# Nanobody variants against a VOC domain-containing protein

The site on this VOC domain-containing protein mixes exposed aromatic rings with polar and charged groups. A binder must cover the greasy surfaces while compensating any polar group that it strips of water. A series of nanobody variants was ranked against this site. All structures and binding effects here are model predictions, not experimental findings.

Target sequence: MIVTMTGVRELRLVVTADDYDEALRFYRDVLGLEQRAAFASDGGRVTILEAGRATLEITDPPHAEFIDSVEVGKRVAGHIRVAFEVTDSEGTTRRLEAAGAEVVAEPTRTPWNSLNARLRAPAGLQLTLFQELGE

Starting nanobody: QVQLQESGGGLVQPGGSLRLSCAASGFTFSFFAMSWVRQAPGEGREWVSSISWDGEETYYADSVKGRFTIARDNVKNTLYLLMDSLKSDDTAVYYCARLKQRGEPISWGQGTQVTVSS

Folding the sequences together gives this model.
């Protein structure tokens, strides 16, 4: 366990969805992120979902292009991409597609022996779903 | 437990050749991409080369392209780096690394010293 000198204790990715109910159904009910809290204020609603352990991954443009070539075959990554490790990349891709995601690339075996899919999803997020095959 | 043990380093003249080996144990070697990474004195670690889990794809840093060859033997659980046309700038400790998703190194060897001097 790492005790950091920076004082940072939590990463929260806050996204605004024009269709809140669609996004909540997609991420909580279909993708299966556990609800930590939900509350309302004068101007709206918030749901906080547990997303497991999170990291901030910083890449340069050549790396983003390289990963797109491996996973998709063309440049598609935007400014931010969110990657979820899942136990079944094929099945999860199908469930998320049925729930409103656009499949940009089907699960593809990578040089690192994983199955990676690329999706466009509610709340304006581009997703990678990946399944480790060597574990 | 995962173990990566590099060997084959040494002192060589400019223009010479060396073959590095990395013996792997404690995991299913053929399931993982592997890489070589080097570190010169006073420098950060520099990626040198990577190879896919099945050996079908290889990748090289521009600084070594055409001079170095990465290879793997999934029967002997060994990773190799054949270094030709060595230059003084290649002087470094060379590390073998086991890679996870997108090339994240998750296990490292102890390193082997390569010294290129006239």
């Amino acid at each position: 366990m790492i005790v950091t000198m920076t004082g940072v204790r939590e990463l929260r990715l806050v996204v605004t969805a024009d269709d809140y109910d669609e996004a909540l159904r997609f991420y909580r009910d279909v993708l299966g992120l556990e609800q930590r809290a939900a509350f309302a204020s004068d101007g709206g609603r918030v749901t906080i979902l547990e997303a497991g352990r999170a990291t901030l991954e910083i890449t340069d443009p050549p790396h983003a292009e390289f990963i797109d070539s491996v996973e998709v075959g063309k440049r598609v990554a935007g400014h931010i991409r969110v990657a979820f490790e899942v136990t079944d990349s094929e099945g999860t891709t199908r469930r998320l597609e049925a729930a409103g995601a656009e499949v940009v690339a089907e699960p593809t075996r990578t040089p690192w022996n994983s199955l990676n899919a690329r999706l466009r999803a509610p709340a304006g997020l581009q997703l990678t779903l990946f399944q480790e095959l060597g574990e | 437990q995962v173990q990566l043990q590099e060997s084959g380093g040494g002192l060589v003249q400019p223009g010479g050749s060396l073959r590095l080996s990395c013996a792997a144990s404690g995991f299913t070697f053929s399931f993982f991409a592997m890489s070589w990474v080097r570190q010169a004195p006073g420098e950060g670690r520099e990626w040198v080369s990577s190879i896919s889990w099945d050996g079908e794809e290889t990748y090289y840093a521009d600084s070594v392209k055409g001079r170095f060859t990465i290879a793997r033997d999934n029967v002997k659980n060994t990773l190799y780096l054949l270094m030709d046309s060595l230059k003084s700038d290649d002087t470094a400790v060379y590390y073998c690394a086991r890679l996870k998703q997108r090339g994240e190194p998750i296990s490292w060897g102890q390193g082997t010293q390569v010294t290129v001097s006239s």

Numbering is sequential along each chain and follows no antibody scheme. Every mutation was in the binder and was made on the running best, initially the starting nanobody.

## The CDR loops and the target's P111–N113 segment

Variant 1 combined A33I, S52T, L99I and G103Y. Binder A33 and L99 had rested against target W112, which G103 grazed, and S52 had met target P111. Relative to the running best, predicted affinity was sharply lowered. No reliable pose emerged, so crowding of this target loop is only a possible cause.

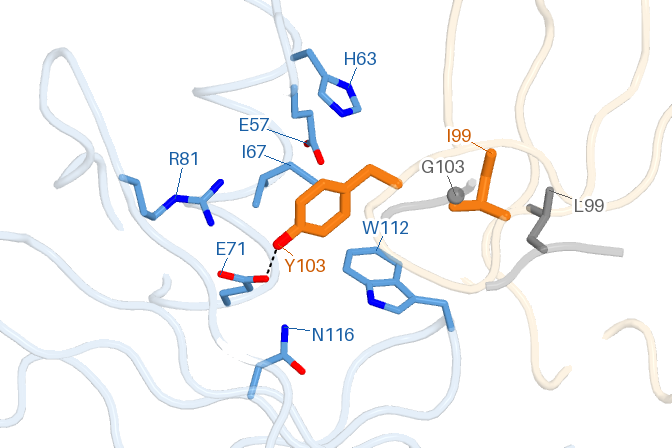
G103Y and L99I near target I67, W112 and N116, with old side chains gray, new ones orange and target residues blue. Dashes in these pictures mark polar contacts in a single prediction; the text follows the consensus of the predictions, so the two can differ.

Variant 2 carried F31Y, W53R, R102I and G103E. Binder F31 had contacted target N113 and G134, W53 had covered target R109, P111 and N113, R102 had paired with target E57, and G103 had grazed target W112. Upon mutation, the complex was predicted to form far less readily. The binder could not be placed confidently; arginine at 53 may have been repelled by target R109.

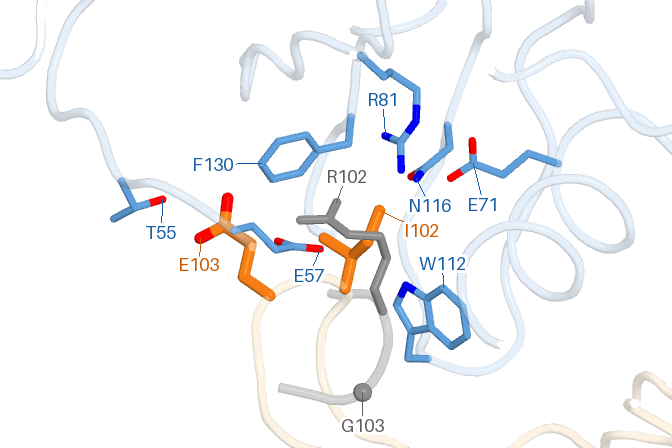
R102I and G103E near target E57, R81 and W112.

Variant 3 introduced F31E, F32I, W53S and K100H. Both phenylalanines had lain by target G134, W53 had hydrogen-bonded to the target T110 backbone, and K100 had paired with target E135. Benchmarked against the running best, it ranked far lower for predicted binding. Its pose was unresolved, but losing a large ring and a salt bridge plausibly contributed.

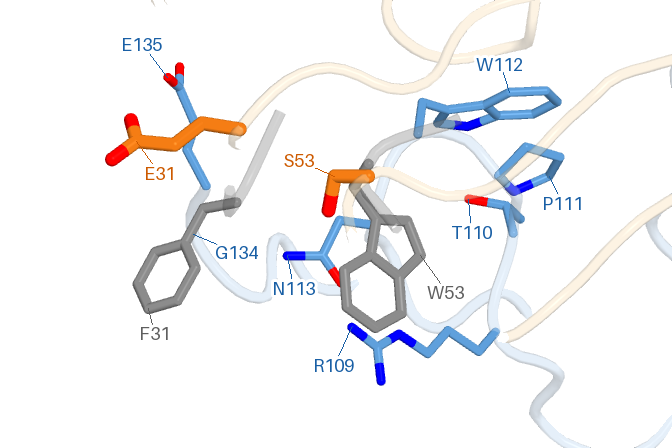
W53S and F31E near target R109, P111, N113 and G134.

Variant 4 combined F31K, W53Y, Q101H and R102G. Alongside the F31, W53 and R102 contacts already described, Q101 had hydrogen-bonded to target S114 and N116. Predicted affinity was raised, and this became the running best. K31 preserved the old contacts, Y53 bonded to target R109, and H101 bonded to target S114 and, through its backbone, E132. G102 gave up a salt bridge but removed a positive charge near target R81, which may have helped, although no mutation was isolated.

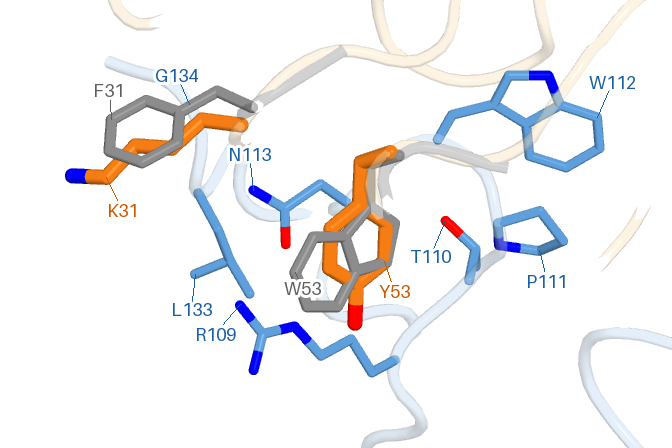
W53Y and F31K near target R109, P111, N113 and G134.

## CDR3 and the strands bearing target S114 and E132

Variant 5 paired Y53R with H101L, replacing hydrogen-bond partners of target R109 and S114, respectively. Upon these mutations, the modelled complex formed much less readily. No dependable structure resulted; charge repulsion at 53 and lost polarity at 101 were both plausible causes.

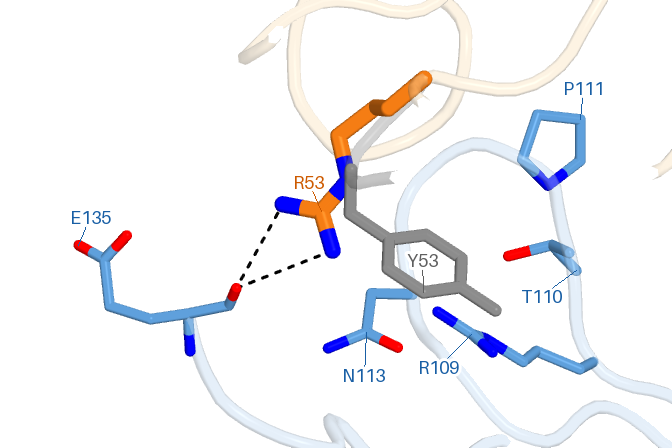
Y53R near target R109, P111 and N113.

Variant 6 carried Y59M and H101T. Y59 had leaned on target F66 and P111, and H101 on target F130. It ranked about equally with the running best for predicted binding and was not retained. M59 kept only the target F66 contact, while T101 bonded to target S114 and N116, suggesting that a small polar residue could serve there.

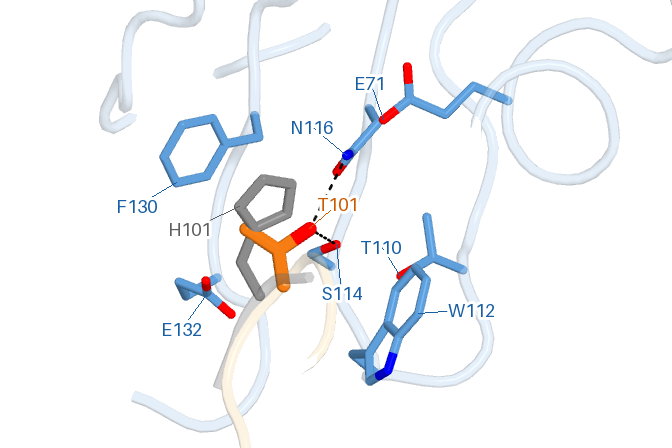
H101T near target S114, N116, F130 and E132.

Variant 7 introduced K31N, F32Q, E57S and H101I. K31 and F32 had touched target G134, H101 had bonded to target S114, and the binder's own E57 had no lasting partner. Computed affinity was greatly lowered. Without a credible pose the cause remained open, though isoleucine cannot supply side-chain hydrogen bonds.

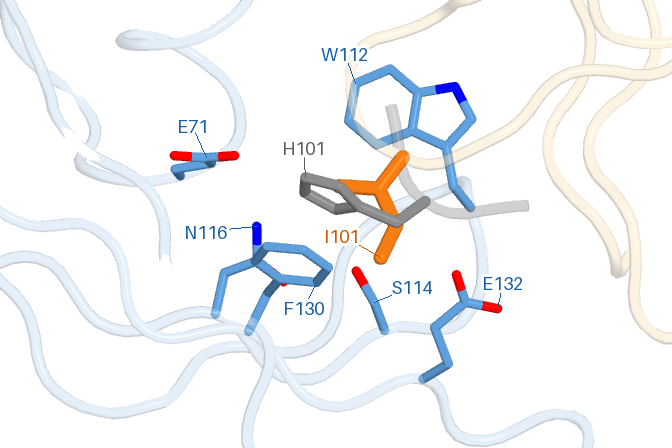
H101I near target S114, N116 and F130.

Variant 8 combined K31L, at a contact with target N113 and G134, and G103W, where glycine had skimmed target W112. The complex was predicted to form about as readily, and the running best stood. L31 kept the bond to target N113, as expected of a backbone interaction. W103 reached target F66, P111 and W112, but L99 lost its contact with the last of these, perhaps offsetting the gain.

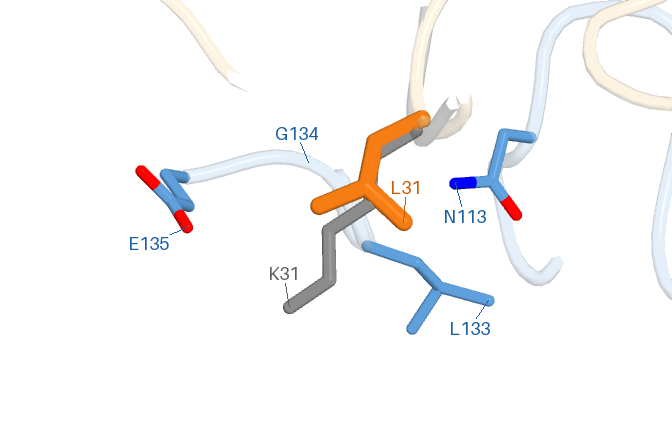
K31L near target N113 and G134.

Variant 9 carried Y53W and K100R. Y53 had bonded to target R109, while K100 had lain against target E132, close to the like charge of target R53. It ranked higher for predicted binding and became the running best. W53 regained the bond to the target T110 backbone, and R100 formed salt bridges with target E85 and E132. Arginine's broad charged group probably suited this acidic pair, but either mutation could have driven the gain.

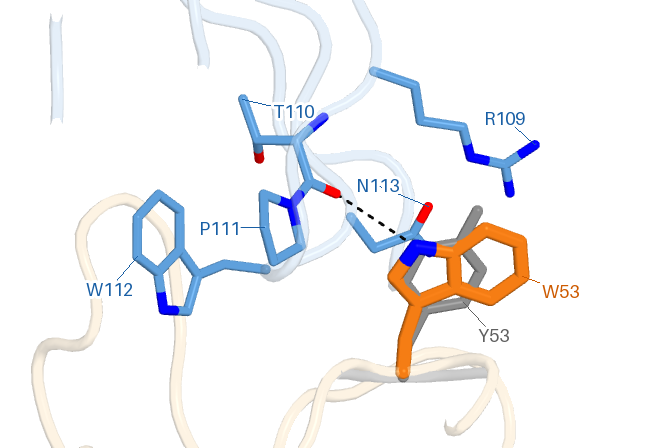
Y53W near target R109, T110, P111 and N113.

## Target F66, W112 and the adjoining polar patch

Variant 10 introduced F32Y, Y59V, H101I and G103Y. The old residues had contacted target G134, F66, N116 and, faintly, W112, respectively. Relative to the running best, predicted affinity was steeply lowered. Y32 bonded to the target E135 backbone and Y103 covered target P111 and W112, but V59 lost contact and I101 made no hydrogen bonds. The losses apparently outweighed the additions.

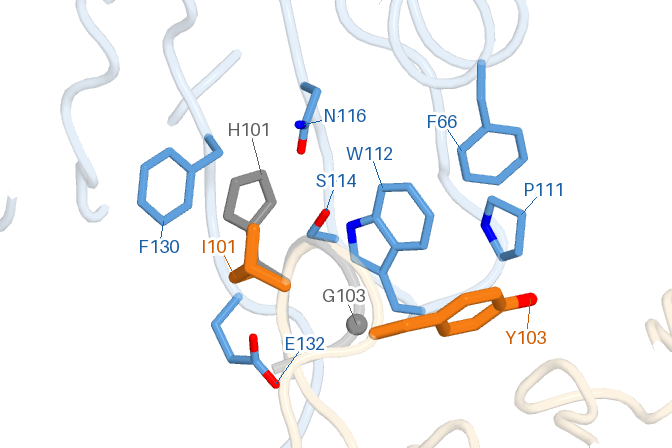
H101I and G103Y near target P111, W112, N116 and F130.

Variant 11 paired W53Y with H101P. W53 had bonded to target T110, and H101 to target N116 and E132. Upon mutation, the modelled complex formed less readily. Y53 bonded to target R109 instead, and P101 sat against target S114, F130 and E132 without hydrogen bonds. Proline has neither a polar side chain nor a backbone NH, which may explain part of the decline.

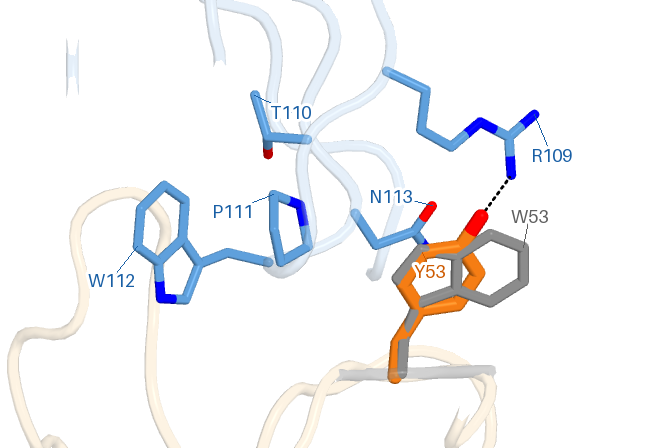
W53Y near target R109, T110 and P111.

Variant 12 combined H101Q and G103F. H101 had engaged target N116, F130 and E132, whereas G103 had scarcely reached target W112. Benchmarked against the running best, it ranked higher for predicted binding and replaced it. Q101 hydrogen-bonded to target W112, S114 and N116 and kept the backbone bond to E132. F103 nestled against target F66, P111 and W112, while L99 lost contact. The amide's bonding and the ring's burial may both have contributed.

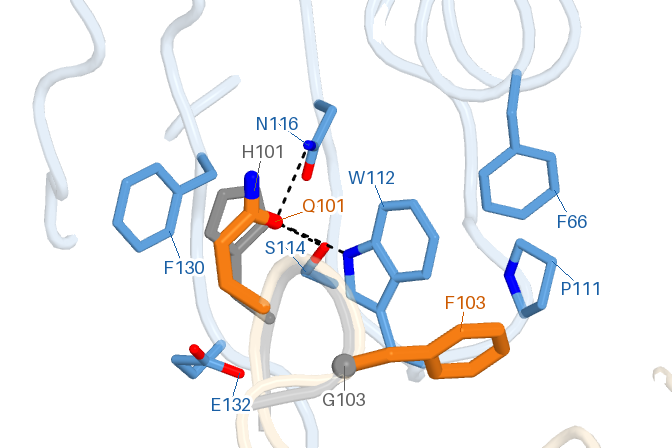
H101Q and G103F near target F66, W112, S114 and N116.

Variant 13 carried W53Y and Q101P, replacing the partners of target T110 and of target W112, S114 and N116. Expected affinity was lowered by a wide margin. Y53 again switched to target R109, P101 made only packing contacts, and F103 slipped off target P111. Loss of glutamine's hydrogen-bond network was a likely factor.

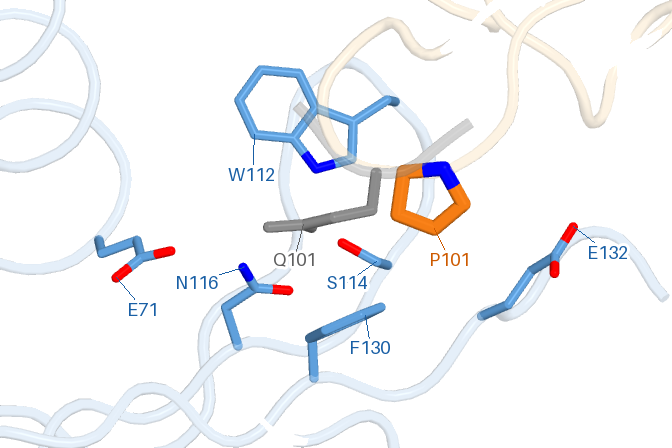
Q101P near target W112, S114, N116 and E132.

Variant 14 introduced S52F, R100V, Q101W and F103W. S52 and F103 had touched target P111, R100 had bridged target E85 and E132, and Q101 had bonded to target S114 and N116. The complex was predicted to form far less readily. No trustworthy pose was obtained; added bulk and lost polar interactions were possible reasons.

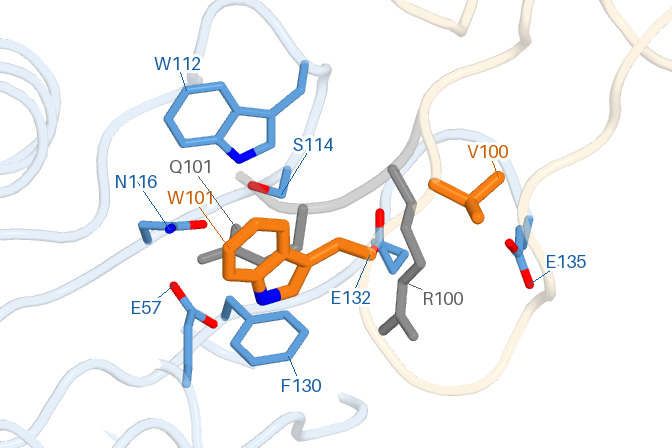
Q101W and R100V, laid onto the earlier design's pose, near target S114, N116, F130 and E132.

## The target's C-terminus and the surface around CDR3

Variant 15 paired F32K with Q101Y. F32 had rested on target G134 and E135, and Q101 had bonded to target W112, S114 and N116. It ranked far below the running best for predicted binding. K32 formed a salt bridge with target E135 and Y101 bonded to target R81, but the binder shifted, and K31 and S52 lost their contacts. Tyrosine may have been too long for the space glutamine occupied.

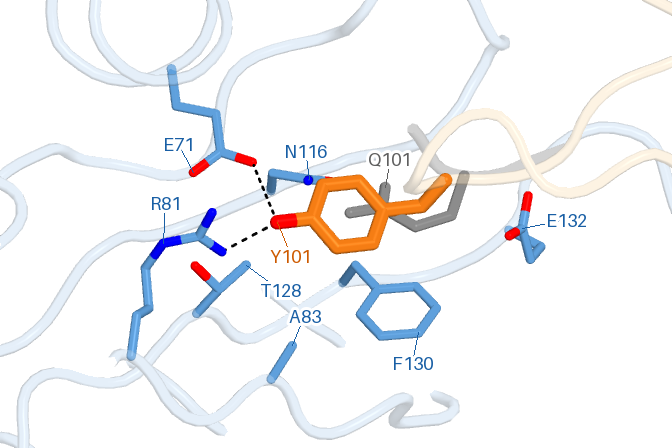
Q101Y near target R81, A83, N116 and F130.

Variant 16 combined G102A and F103M. G102 had brushed target W112, and F103 had covered target F66, P111 and W112. Predicted affinity was neither clearly raised nor lowered, leaving the running best in place. A102 made only glancing contacts, and M103 still met target F66 and W112, suggesting that a flexible hydrophobic chain could stand in for the ring.

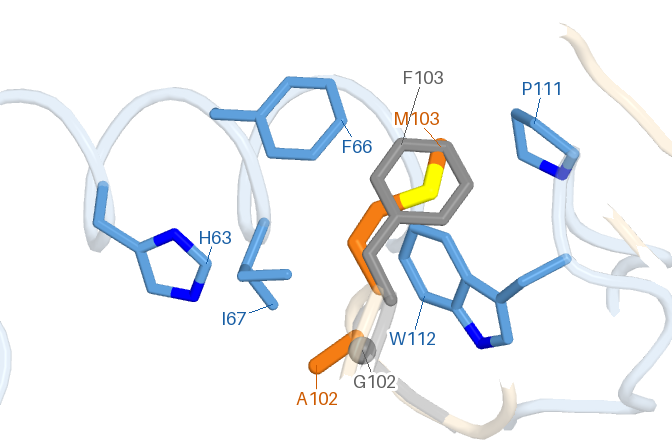
F103M and G102A near target H63, F66, I67 and W112.

Variant 17 carried F32R, W53Y, Q101Y and I106V. F32 had touched target G134 and E135, W53 the segment around target P111, and Q101 the polar patch; I106 had no steady partner. Upon mutation, the modelled complex formed much less readily. The pose moved, Y101 again reached target R81, and R32 and Y53 were left with marginal contact. The resemblance to variant 15 suggested a shared cause in Q101Y or the loss of F32.

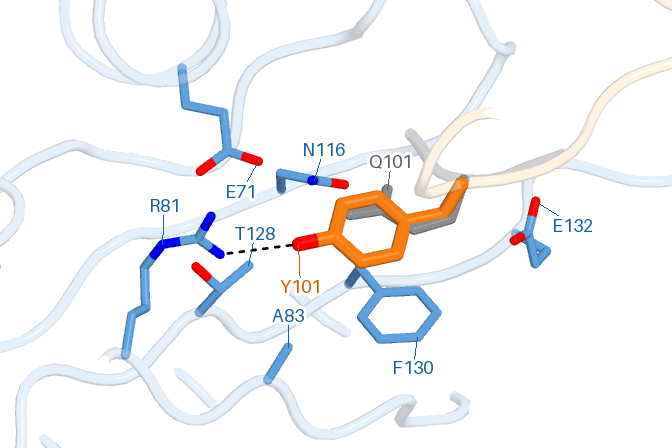
Q101Y near target R81, A83, F130 and E132.

## The whole interface

Variant 12 was the best overall and ranked far above the start for predicted binding. Its net mutations were F31K, K100R, R102G and G103F.

Final nanobody: QVQLQESGGGLVQPGGSLRLSCAASGFTFSKFAMSWVRQAPGEGREWVSSISWDGEETYYADSVKGRFTIARDNVKNTLYLLMDSLKSDDTAVYYCARLRQGFEPISWGQGTQVTVSS

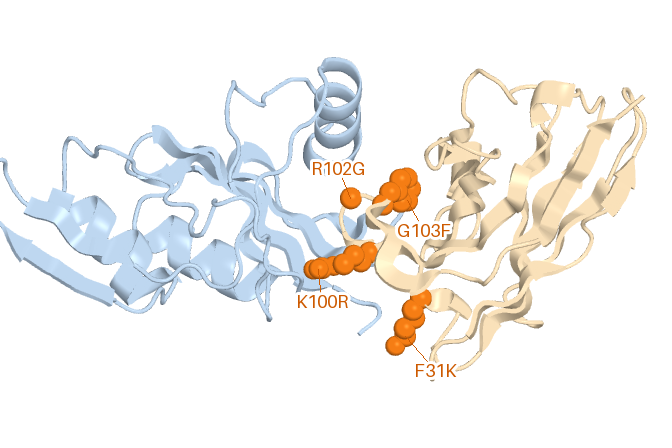
The final complex, with the target pale blue, the binder pale orange and side chains that differ from the start as orange spheres.

The predictions favored an interface carried by binder positions 53, 100, 101 and 103, though mutations always came in groups and individual roles remain inferences. Position 53 suited an aromatic ring along target R109–N113, with tryptophan also bonding to the target backbone. Position 100 suited arginine, facing target E85 and E132. Position 101 suited a modestly sized polar residue, with glutamine making the fullest network. Position 103 accommodated phenylalanine or methionine against target F66 and W112. Around this core, position 31 bonded through its backbone and accepted different side chains, F32 covered the target's C-terminus, and residues 33, 52 and 102 were small.

The predictions disfavored variants with arginine or serine at 53, a replacement for F32, or an aliphatic residue, proline, tyrosine or tryptophan at 101, even when these gained contacts elsewhere.